# Shaping an antibody against a peptidoglycan-binding protein

An exposed methionine sits on a helix of the target, a peptidoglycan-binding protein from Cyanophyceae. Valines and lysines share its helix, with a glycine-rich loop on one side and an aspartate-bearing loop on the other. The binder is an antibody Fv. All structures and binding effects here are computed, and however reasonable they look, none has been measured.

Target sequence: MVYSLSQFKAVLNGLGYNLGPDGHGGNYGNLLDSYTQAAIYEFQTEHRLPSTGVLDSATIEKARQLVRNLQHSLNLAVNAQLPVNEFYGVNTVKAVMQFQKTYDLPITGIAGYAVRKCLDNIVKQQLRQQLNSQRVSV

Starting design: VH: QVQLVQSGAEVKKPGASVKVSCKASGYGVLRQMLHWVRQAPGQGLEWMGETYFGYDFSTYNEKFKGKATMTRDTSTSTAYMELSSLRSEDTAVYYCTILDSDLHALDYWGQGTLVTVSS VL: DIVMTQTPLSLSVTPGQPASISCRSSQSLVIKAGGVHLEWYLQKPGQSPKLLIYKVSNRASGVPDRFSGSGSGTGFTLKISRVEAEDVGVYYCFQDLEYPFTFGGGTKLEIK

Predicted starting complex, target first:
């Protein structure tokens, strides 16, 4: 069991999905309300999953993959030293804020699609520069 | 439009404690970092620490660890700073302020709370 | 800790004349993206501080264009092209790059 419903709501909010007023304040209950169902549907649609609005194992696994990739990328981009644990908790929020501050983005702690795309590009650029430097020195 | 309203002035004896409140209103305040800044009489501004409304975590200036405890209550949109073991040098105006996430700057300030510690 | 040093500690200016306030940081304030985050605040007598300038040179909403900021790396300047009576107060520079966040010691502006 990777996520409770409450933990999964924290992941959706952290990835930029709208959970309504209760989701944005960090008060994630175990109620599958209409805001959460709409967010699940949007997540499923964007990631080419069966778009049911119902939480299933494929949806959970995709969310785990995104958070794991986020945590790895934050460790590379800003040396966040995160445990790559697939939970969008306090330490991941802090690391996202550090990235946003360092790269002159709005400091929200929310790693929506645009933020994750920016982060991925920065990580790819760092890796490409490292590979080019190694080739020149040979 | 964020507004910050702080609790009223306090007079305390050495050794007591005080809890200053800062009520935030406005759109999006629950995703904001709230900071505490102090100003001793005739002195400059000094950053004390910050609290995130989104999660209950705080980062303290090391100088104030053990002196200050910063918390928040999301249901009332209120931040709190408790000062313990008060001494006369804790006499100051204490401000709450919120960082504007787009400006990366402290754009919203409370009116300040004077805490006077006298024997 | 990043030490922010302001000069002068005070200045007295005839209305209509320019004023210039310096702030120096003990470490570079350049962020990884290449920008610099330094702010200026004005605290008028009996009031809370108010944001004046952010990101070195950007005026906050409602700040007159006679205020300008400049600088890079470790050296920063706030200029007032024509000082007015309403500009009286204490000016602070501030960095929020590294913990603990730190203000400069302040510069008191008075009218002659």
């Amino acid at each position: 069991m990777v996520y409770s419903l409450s933990q999964f709501k924290a992941v959706l909010n952290g990835l930029g999905y709208n959970l309504g007023p209760d989701g944005h304040g960090g008060n994630y209950g175990n109620l599958l309300d209409s805001y959460t169902q709409a967010a699940i549907y949007e997540f499923q649609t964007e990631h080419r999953l069966p778009s049911t609005g119902v939480l299933d194992s494929a949806t959970i696994e995709k969310a785990r993959q995104l958070v794991r990739n986020l945590q790895h990328s934050l460790n590379l981009a800003v040396n966040a030293q995160l445990p790559v644990n697939e939970f969008y908790g306090v330490n991941t929020v802090k690391a996202v804020m550090q990235f946003q501050k360092t790269y002159d983005l709005p400091i929200t702690g929310i790693a929506g699609y645009a933020v994750r795309k920016c982060l991925d590009n920065i990580v790819k650029q760092q890796l490409r520069q490292q590979l080019n430097s190694q080739r020149v020195s040979v | 439009q964020v507004q910050l309203v702080q609790s009223g002035a306090e007079v305390k004896k050495p050794g007591a404690s005080v809890k200053v409140s800062c009520k935030a209103s406005g759109y999006g305040v629950l995703r904001q970092m709230l900071h505490w800044v102090r100003q001793a009489p005739g002195q400059g501004l000094e950053w004390m620490g910050e609290t995130y409304f989104g999660y209950d975590f705080s980062t303290y200036n090391e100088k104030f660890k053990g002196k200050a405890t910063m918390t928040r209550d999301t249901s009332t949109s209120t931040a709190y700073m408790e000062l313990s073991s008060l001494r006369s040098e804790d006499t100051a105006v204490y401000y709450c302020t919120i960082l504007d996430s787009d400006l990366h700057a402290l754009d919203y300030w409370g009116q300040g709370t004077l805490v006077t510690v006298s024997s | 800790d990043i030490v922010m040093t302001q000069t002068p500690l005070s200045l007295s200016v005839t209305p209509g004349q320019p004023a210039s306030i310096s702030c120096r940081s003990s470490q570079s304030l350049v962020i990884k993206a290449g920008g610099v985050h330094l702010e200026w605040y004005l605290q008028k007598p009996g009031q809370s501080p108010k944001l004046l300038i952010y990101k070195v040179s950007n005026r906050a909403s409602g700040v007159p264009d006679r205020f300008s900021g400049s600088g890079s790396g470790t050296g920063f300047t706030l200029k007032i092209s024509r000082v007015e009576a309403e500009d009286v107060g204490v000016y602070y520079c501030f960095q929020d790059l590294e913990y603990p966040f730190t203000f400069g010691g302040g510069t008191k502006l008075e009218i002659k």

Binder residues are marked heavy or light, and numbering runs sequentially along each chain. Each mutant is built from and compared with the current lead, initially the starting design.

## Heavy Y55->N + light K32->Y + light D96->Y

Q: Heavy Y55, in CDR-H2, rests on target V90 and V93 and hydrogen-bonds to the Y88 backbone. Light K32 meets target T102 and Y103, while the light D96 backbone bonds to target K101. What does replacing them do?

A: It is predicted to weaken binding greatly. The mutant cannot be placed reliably on the target, so contacts offer no explanation.

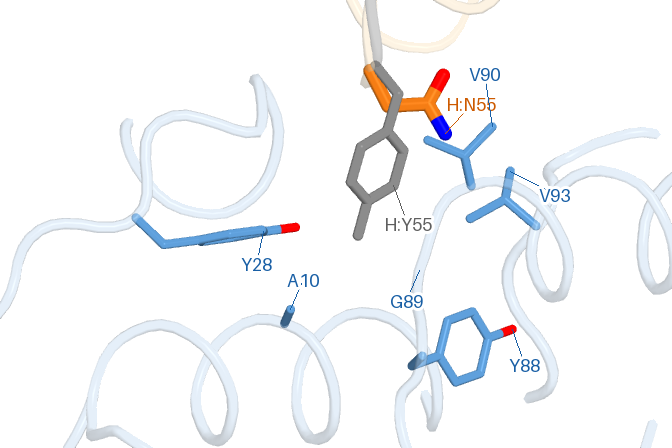
Heavy Y55->N is overlaid on the earlier pose near target Y88, V90 and V93, with the old side chain gray, the new one orange and target residues blue. Here and below, any dashes link polar atoms that lie close in one sampled model; only those that persist from model to model count as bonds in the text.

## Heavy L30->M + heavy Y55->G + light L97->V

Q: Heavy L30 lies against target G25, heavy Y55 covers the target valines, and light L97 grazes target K101. How do these substitutions fare?

A: Predicted binding is about the same. Heavy M30 and light V97 behave like their predecessors, while heavy G55 only brushes target V90. Hydrogen bonds to target Y88, T102 and T108 disappear. The tyrosine seems dispensable, unless the other changes compensate.

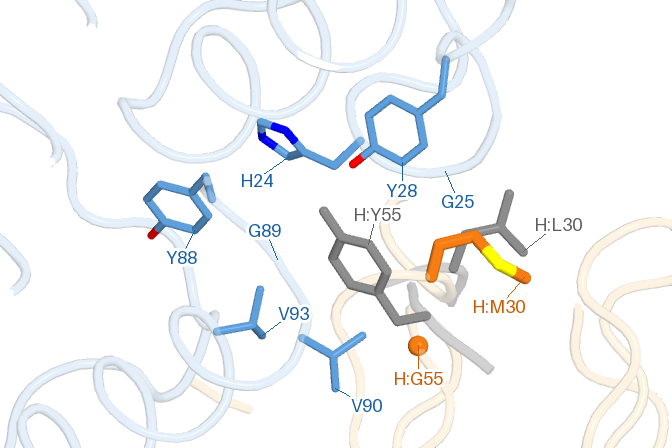
Heavy Y55->G + heavy L30->M appear with target G25, V90 and V93.

## Heavy F53->I + heavy Y55->F + light I31->T

Q: Heavy F53 skims target G25, heavy Y55 bonds to target Y88, and light I31 leans on target D104. What follows when all are swapped?

A: The calculation disfavors the mutant. No dependable pose emerges, leaving the cause unclear.

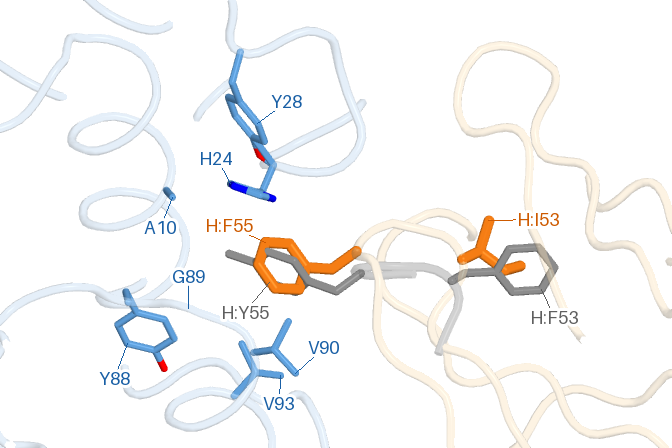
Heavy Y55->F + heavy F53->I are shown near target H24, Y88 and V93.

## Heavy Y55->M

Q: Heavy Y55 sets a rigid ring against target V90 and V93. What does a flexible methionine do there?

A: It is predicted to strengthen binding, and this mutant becomes the current lead. Heavy M55 keeps both valine contacts and adds target G89, although the Y88 hydrogen bond goes, as does the bond from light K32 to target T102. A pliable nonpolar chain probably fits this patch better than a ring.

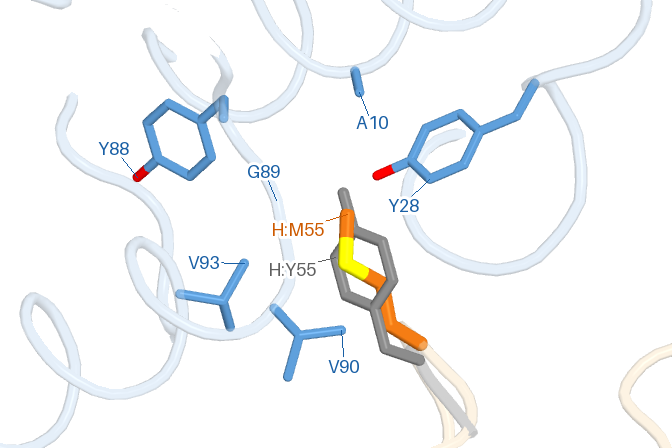
Heavy Y55->M is drawn beside target G89, V90 and V93.

## Heavy S101->N + heavy D102->S + light D96->N

Q: In CDR-H3, heavy S101 contacts target P106 and bonds to the I107 backbone, while heavy D102 grazes P106. Light D96 bonds through its backbone to target K101. What comes of these neutral polar replacements?

A: They are predicted to stabilize the complex, and all are carried forward. The contacts stay essentially the same and do not explain the gain. Removing acids that lack salt bridges might lower the cost of shedding water, but no change is tested alone.

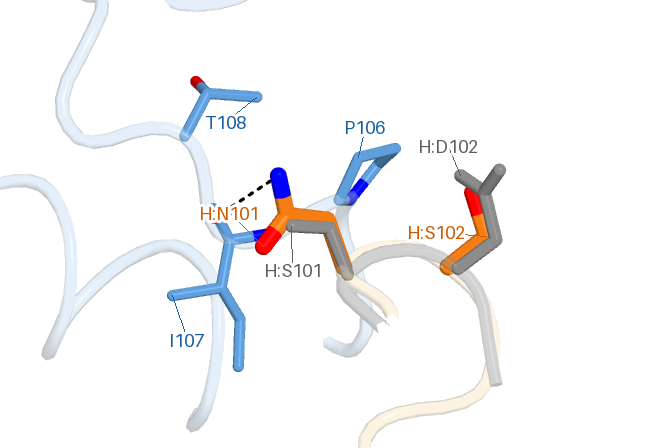
Heavy S101->N + heavy D102->S appear alongside target P106, I107 and T108.

## Heavy Y52->F + light V30->L + light A33->G

Q: Heavy Y52 covers target V93 and M97 and bonds to the T108 backbone. In CDR-L1, light V30 has no lasting contact, and light A33 meets target T102 and Y103. Do these conservative changes matter?

A: The calculation sees little difference, and the current lead stays. Heavy F52 retains the nonpolar contacts without the hydrogen bond. Light G33 keeps its backbone bond to target T102 but loses Y103. A new bond from heavy R72 to target G25 may offset these losses.

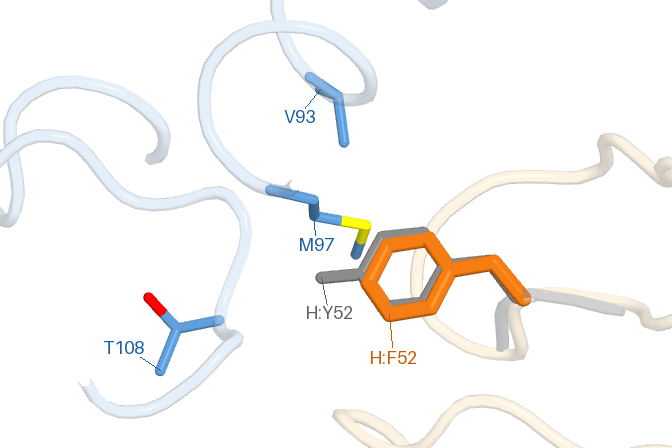
Heavy Y52->F is shown with target V93, M97 and T108.

## Heavy N101->T + light I31->T + light F101->Y

Q: Heavy N101 lies along target P106 and I107, light I31 touches target T102, and light F101 just reaches target K101. What if each carries a hydroxyl?

A: Predicted binding holds level, so nothing is kept. Light T31 and Y101 hydrogen-bond to target T102 and K101, respectively. Heavy T101, however, loses target P106 and the side-chain bond to I107, and heavy T74 loses its bond to target N27. Gains and losses plausibly cancel.

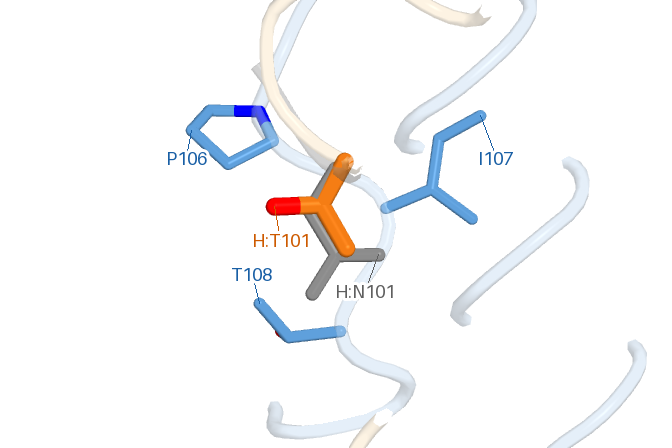
Heavy N101->T sits beside target P106, I107 and T108.

## Heavy G54->N + heavy N101->L + heavy H104->S

Q: Heavy G54 skirts target H24 to G26. Heavy N101 bonds to the target I107 backbone, and heavy H104 to that of L105 while touching K101, D104 and I107. How does this combination fare?

A: It is predicted to impair binding severely. Heavy N54 gains bonds to target N13 and Y28, but heavy L101 now rests on target T108 and heavy S104 scarcely reaches target L105. Losing the CDR-H3 hold on the target backbone is a likely cause, though replacing glycine could also contribute.

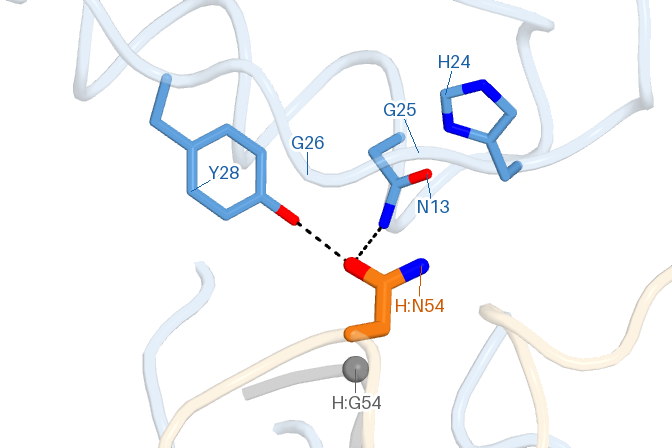
Heavy G54->N is drawn among target N13, G25 and Y28.

## Heavy Y52->V

Q: The heavy Y52 ring spans target V93 and M97. What happens with a smaller nonpolar residue?

A: Binding is predicted to weaken. Heavy V52 keeps only target M97, and neighboring heavy F57 also loses target V93. Since phenylalanine is tolerated without the T108 bond, the ring's reach probably matters more than its hydroxyl.

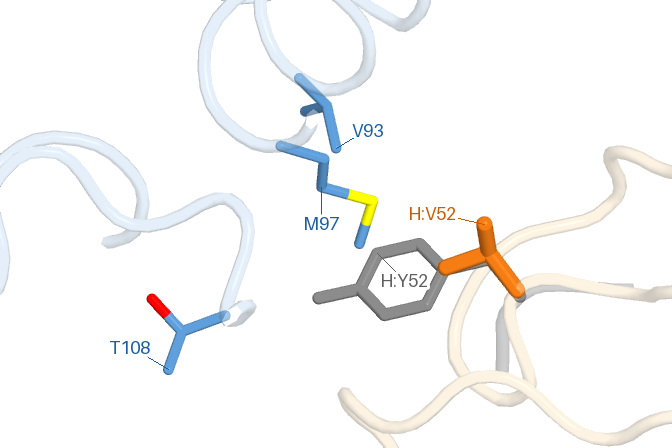
Heavy Y52->V appears with target V93, M97 and T108.

## Light F101->Y

Q: Light F101, in CDR-L3, makes glancing contact with target K101. What does tyrosine do on its own?

A: It leaves predicted binding much as before and is not adopted. A hydrogen bond to target K101 forms, while heavy T74 loses target G25 and N27. Bonding to a lysine that water can already solvate may bring little.

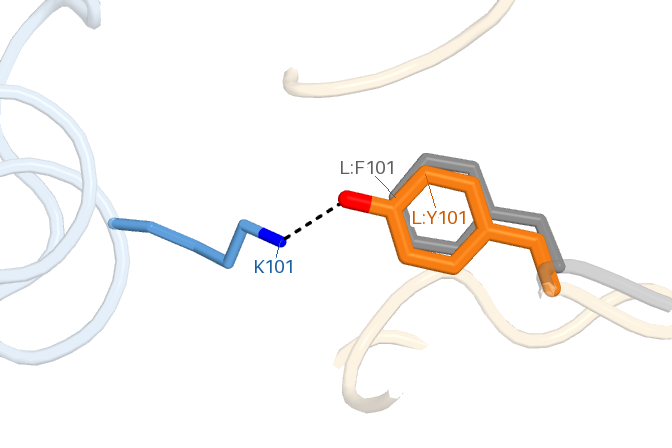
Light F101->Y is shown next to target K101.

## Heavy T59->D

Q: Heavy T59, in CDR-H2, brushes target K94. How does a negative charge there affect the complex?

A: Predicted stability hardly moves, and the current lead stands. Heavy D59 forms a salt bridge with target K94, but the attraction may only repay the cost of drawing the charges out of water.

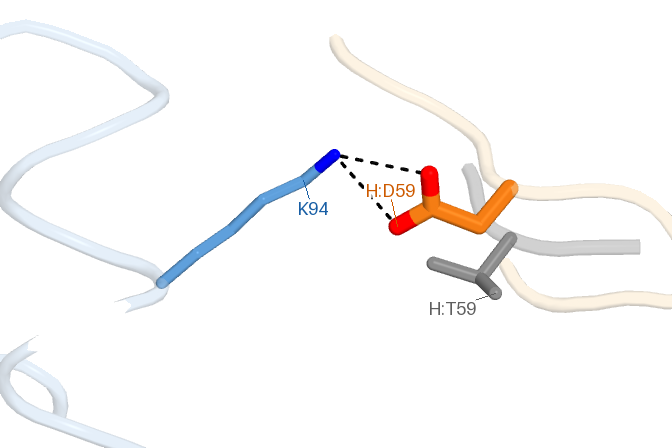
Heavy T59->D is drawn with target K94.

## Heavy L30->N + heavy Y52->R + heavy F57->H

Q: Heavy L30 contacts target H24 and G25, heavy Y52 covers target V93 and M97, and heavy F57 lies across target V90, V93 and K94. What do more polar residues bring?

A: The calculation strongly disfavors them. Heavy N30 makes only faint contact. Heavy R52 and H57 hydrogen-bond to target T108 and K94, respectively, but neither covers V93, and the arginine also leaves M97. Polar bonds apparently cannot replace this hydrophobic cover, although each change's share is unknown.

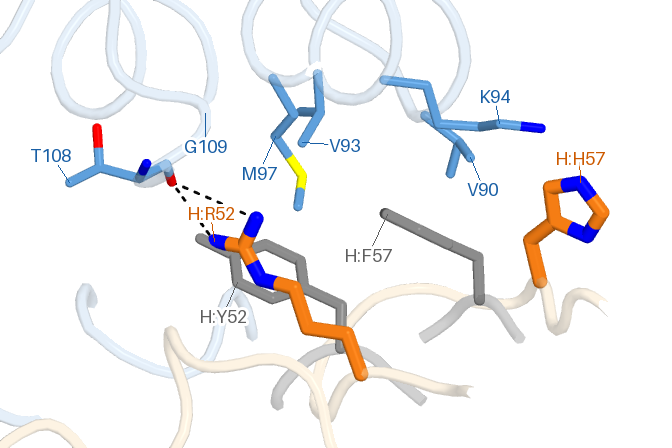
Heavy Y52->R + heavy F57->H appear near target V93, K94, M97 and T108.

## Heavy M55->F + heavy T59->I + light L97->G

Q: Heavy M55 nestles against target G89, V90 and V93, while heavy T59 and light L97 graze target K94 and K101, respectively. Where do these replacements lead?

A: They are predicted to destabilize the complex sharply. Heavy F55 trades target G89 and V90 for Y88, heavy I59 has no lasting contact, and light G97 remains marginal. Heavy F57 gains target M97, but heavy N101 loses its backbone pairing with target I107. The rigid ring may shift the fit, though its effect is not isolated.

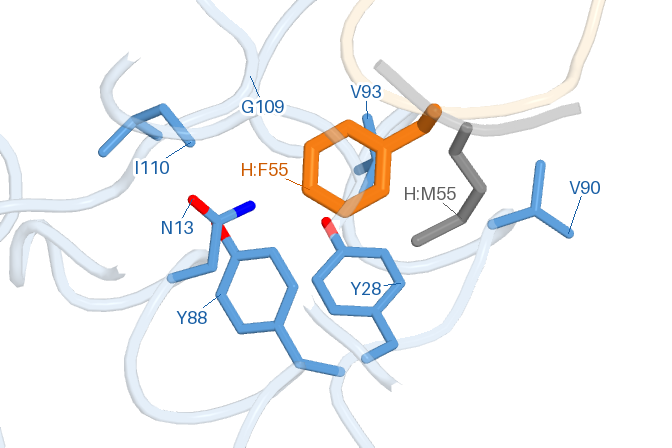
Heavy M55->F is shown among target Y88, V90 and V93.

## Heavy Y52->F + light G35->S + light H37->L

Q: Heavy Y52 bonds to target T108 beside M97. In CDR-L1, light G35 has no steady partner, and light H37 bonds to target D104. What results from changing them together?

A: Binding is predicted to improve, making this mutant the current lead. Light S35 takes over the bond to target D104, light L37 leans on target K101, and heavy F52 still covers target V93 and M97. Heavy R31 also gains a bond to target H24. Heavy Y52->F appears earlier in a neutral mutant, so the light changes may be responsible, though this is not tested directly.

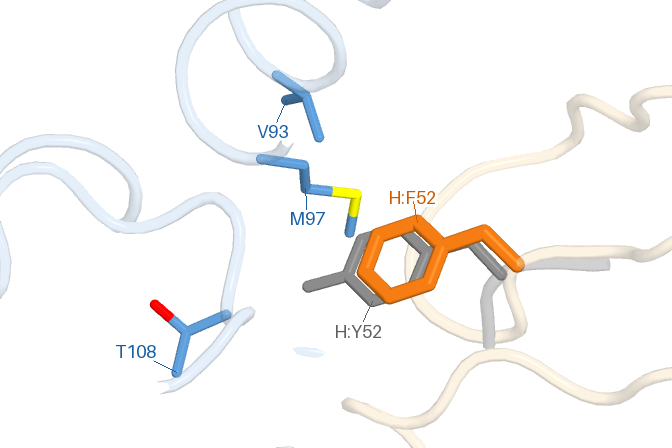
Heavy Y52->F is drawn against target V93, M97 and T108.

## Heavy F57->T + heavy L99->N + light A33->M

Q: Heavy F57 covers target V90, V93 and K94, heavy L99 skims target I107, and light A33 pairs backbones with target T102. How does the calculation judge this mutant?

A: It is heavily disfavored. Heavy T57 bonds to target K94 but abandons V93, and heavy N99 finds no steady partner. Light M33 keeps target Y103 but loses the T102 bond, and its CDR-L1 neighbors lose contacts too. Uncovering the valine and disturbing that loop could both contribute.

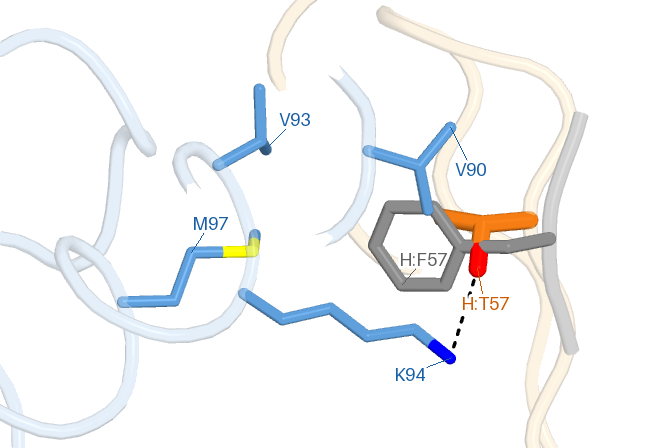
Heavy F57->T appears beside target V90, V93 and K94.

## The resulting design

The best design carries heavy Y52->F + heavy Y55->M + heavy S101->N + heavy D102->S + light G35->S + light H37->L + light D96->N. Together these are predicted to strengthen binding greatly over the start, with moderate confidence in the modelled interface.

Final sequence: VH: QVQLVQSGAEVKKPGASVKVSCKASGYGVLRQMLHWVRQAPGQGLEWMGETFFGMDFSTYNEKFKGKATMTRDTSTSTAYMELSSLRSEDTAVYYCTILDNSLHALDYWGQGTLVTVSS VL: DIVMTQTPLSLSVTPGQPASISCRSSQSLVIKAGSVLLEWYLQKPGQSPKLLIYKVSNRASGVPDRFSGSGSGTGFTLKISRVEAEDVGVYYCFQNLEYPFTFGGGTKLEIK

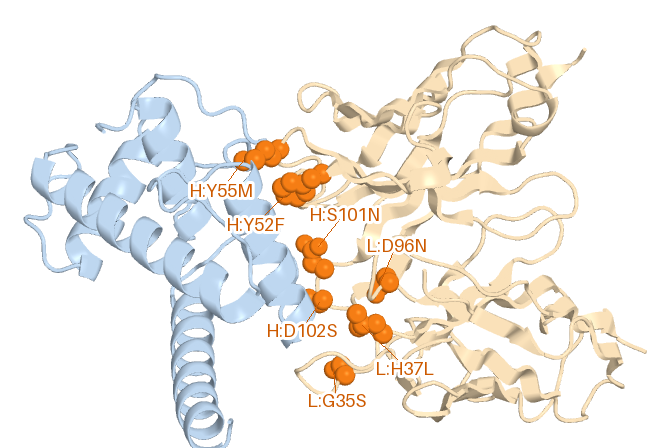
The whole complex shows the target in pale blue and the binder in pale orange, with side chains that differ from the start as orange spheres.

## What this target wants

The predictions favor nonpolar cover over target V90, V93 and M97: aromatic rings at heavy 52 and 57 and a flexible methionine at heavy 55, alongside the unchanged heavy M33. Along target L105 to I107, they favor hydrogen bonds to the backbone, from a compact polar residue at heavy 101 and histidine at heavy 104.

Around target K101 to D104, the favored arrangement has a small residue at light 33, serine at light 35 and leucine at light 37, with light K55 forming a salt bridge to target D104.

The calculations, often on combined changes, argue against small or polar replacements for the rings at heavy 52 and 57, phenylalanine at heavy 55, and disruption of the CDR-H3 backbone pairing. Extra polar bonds to the target's lysines bring no clear predicted gain.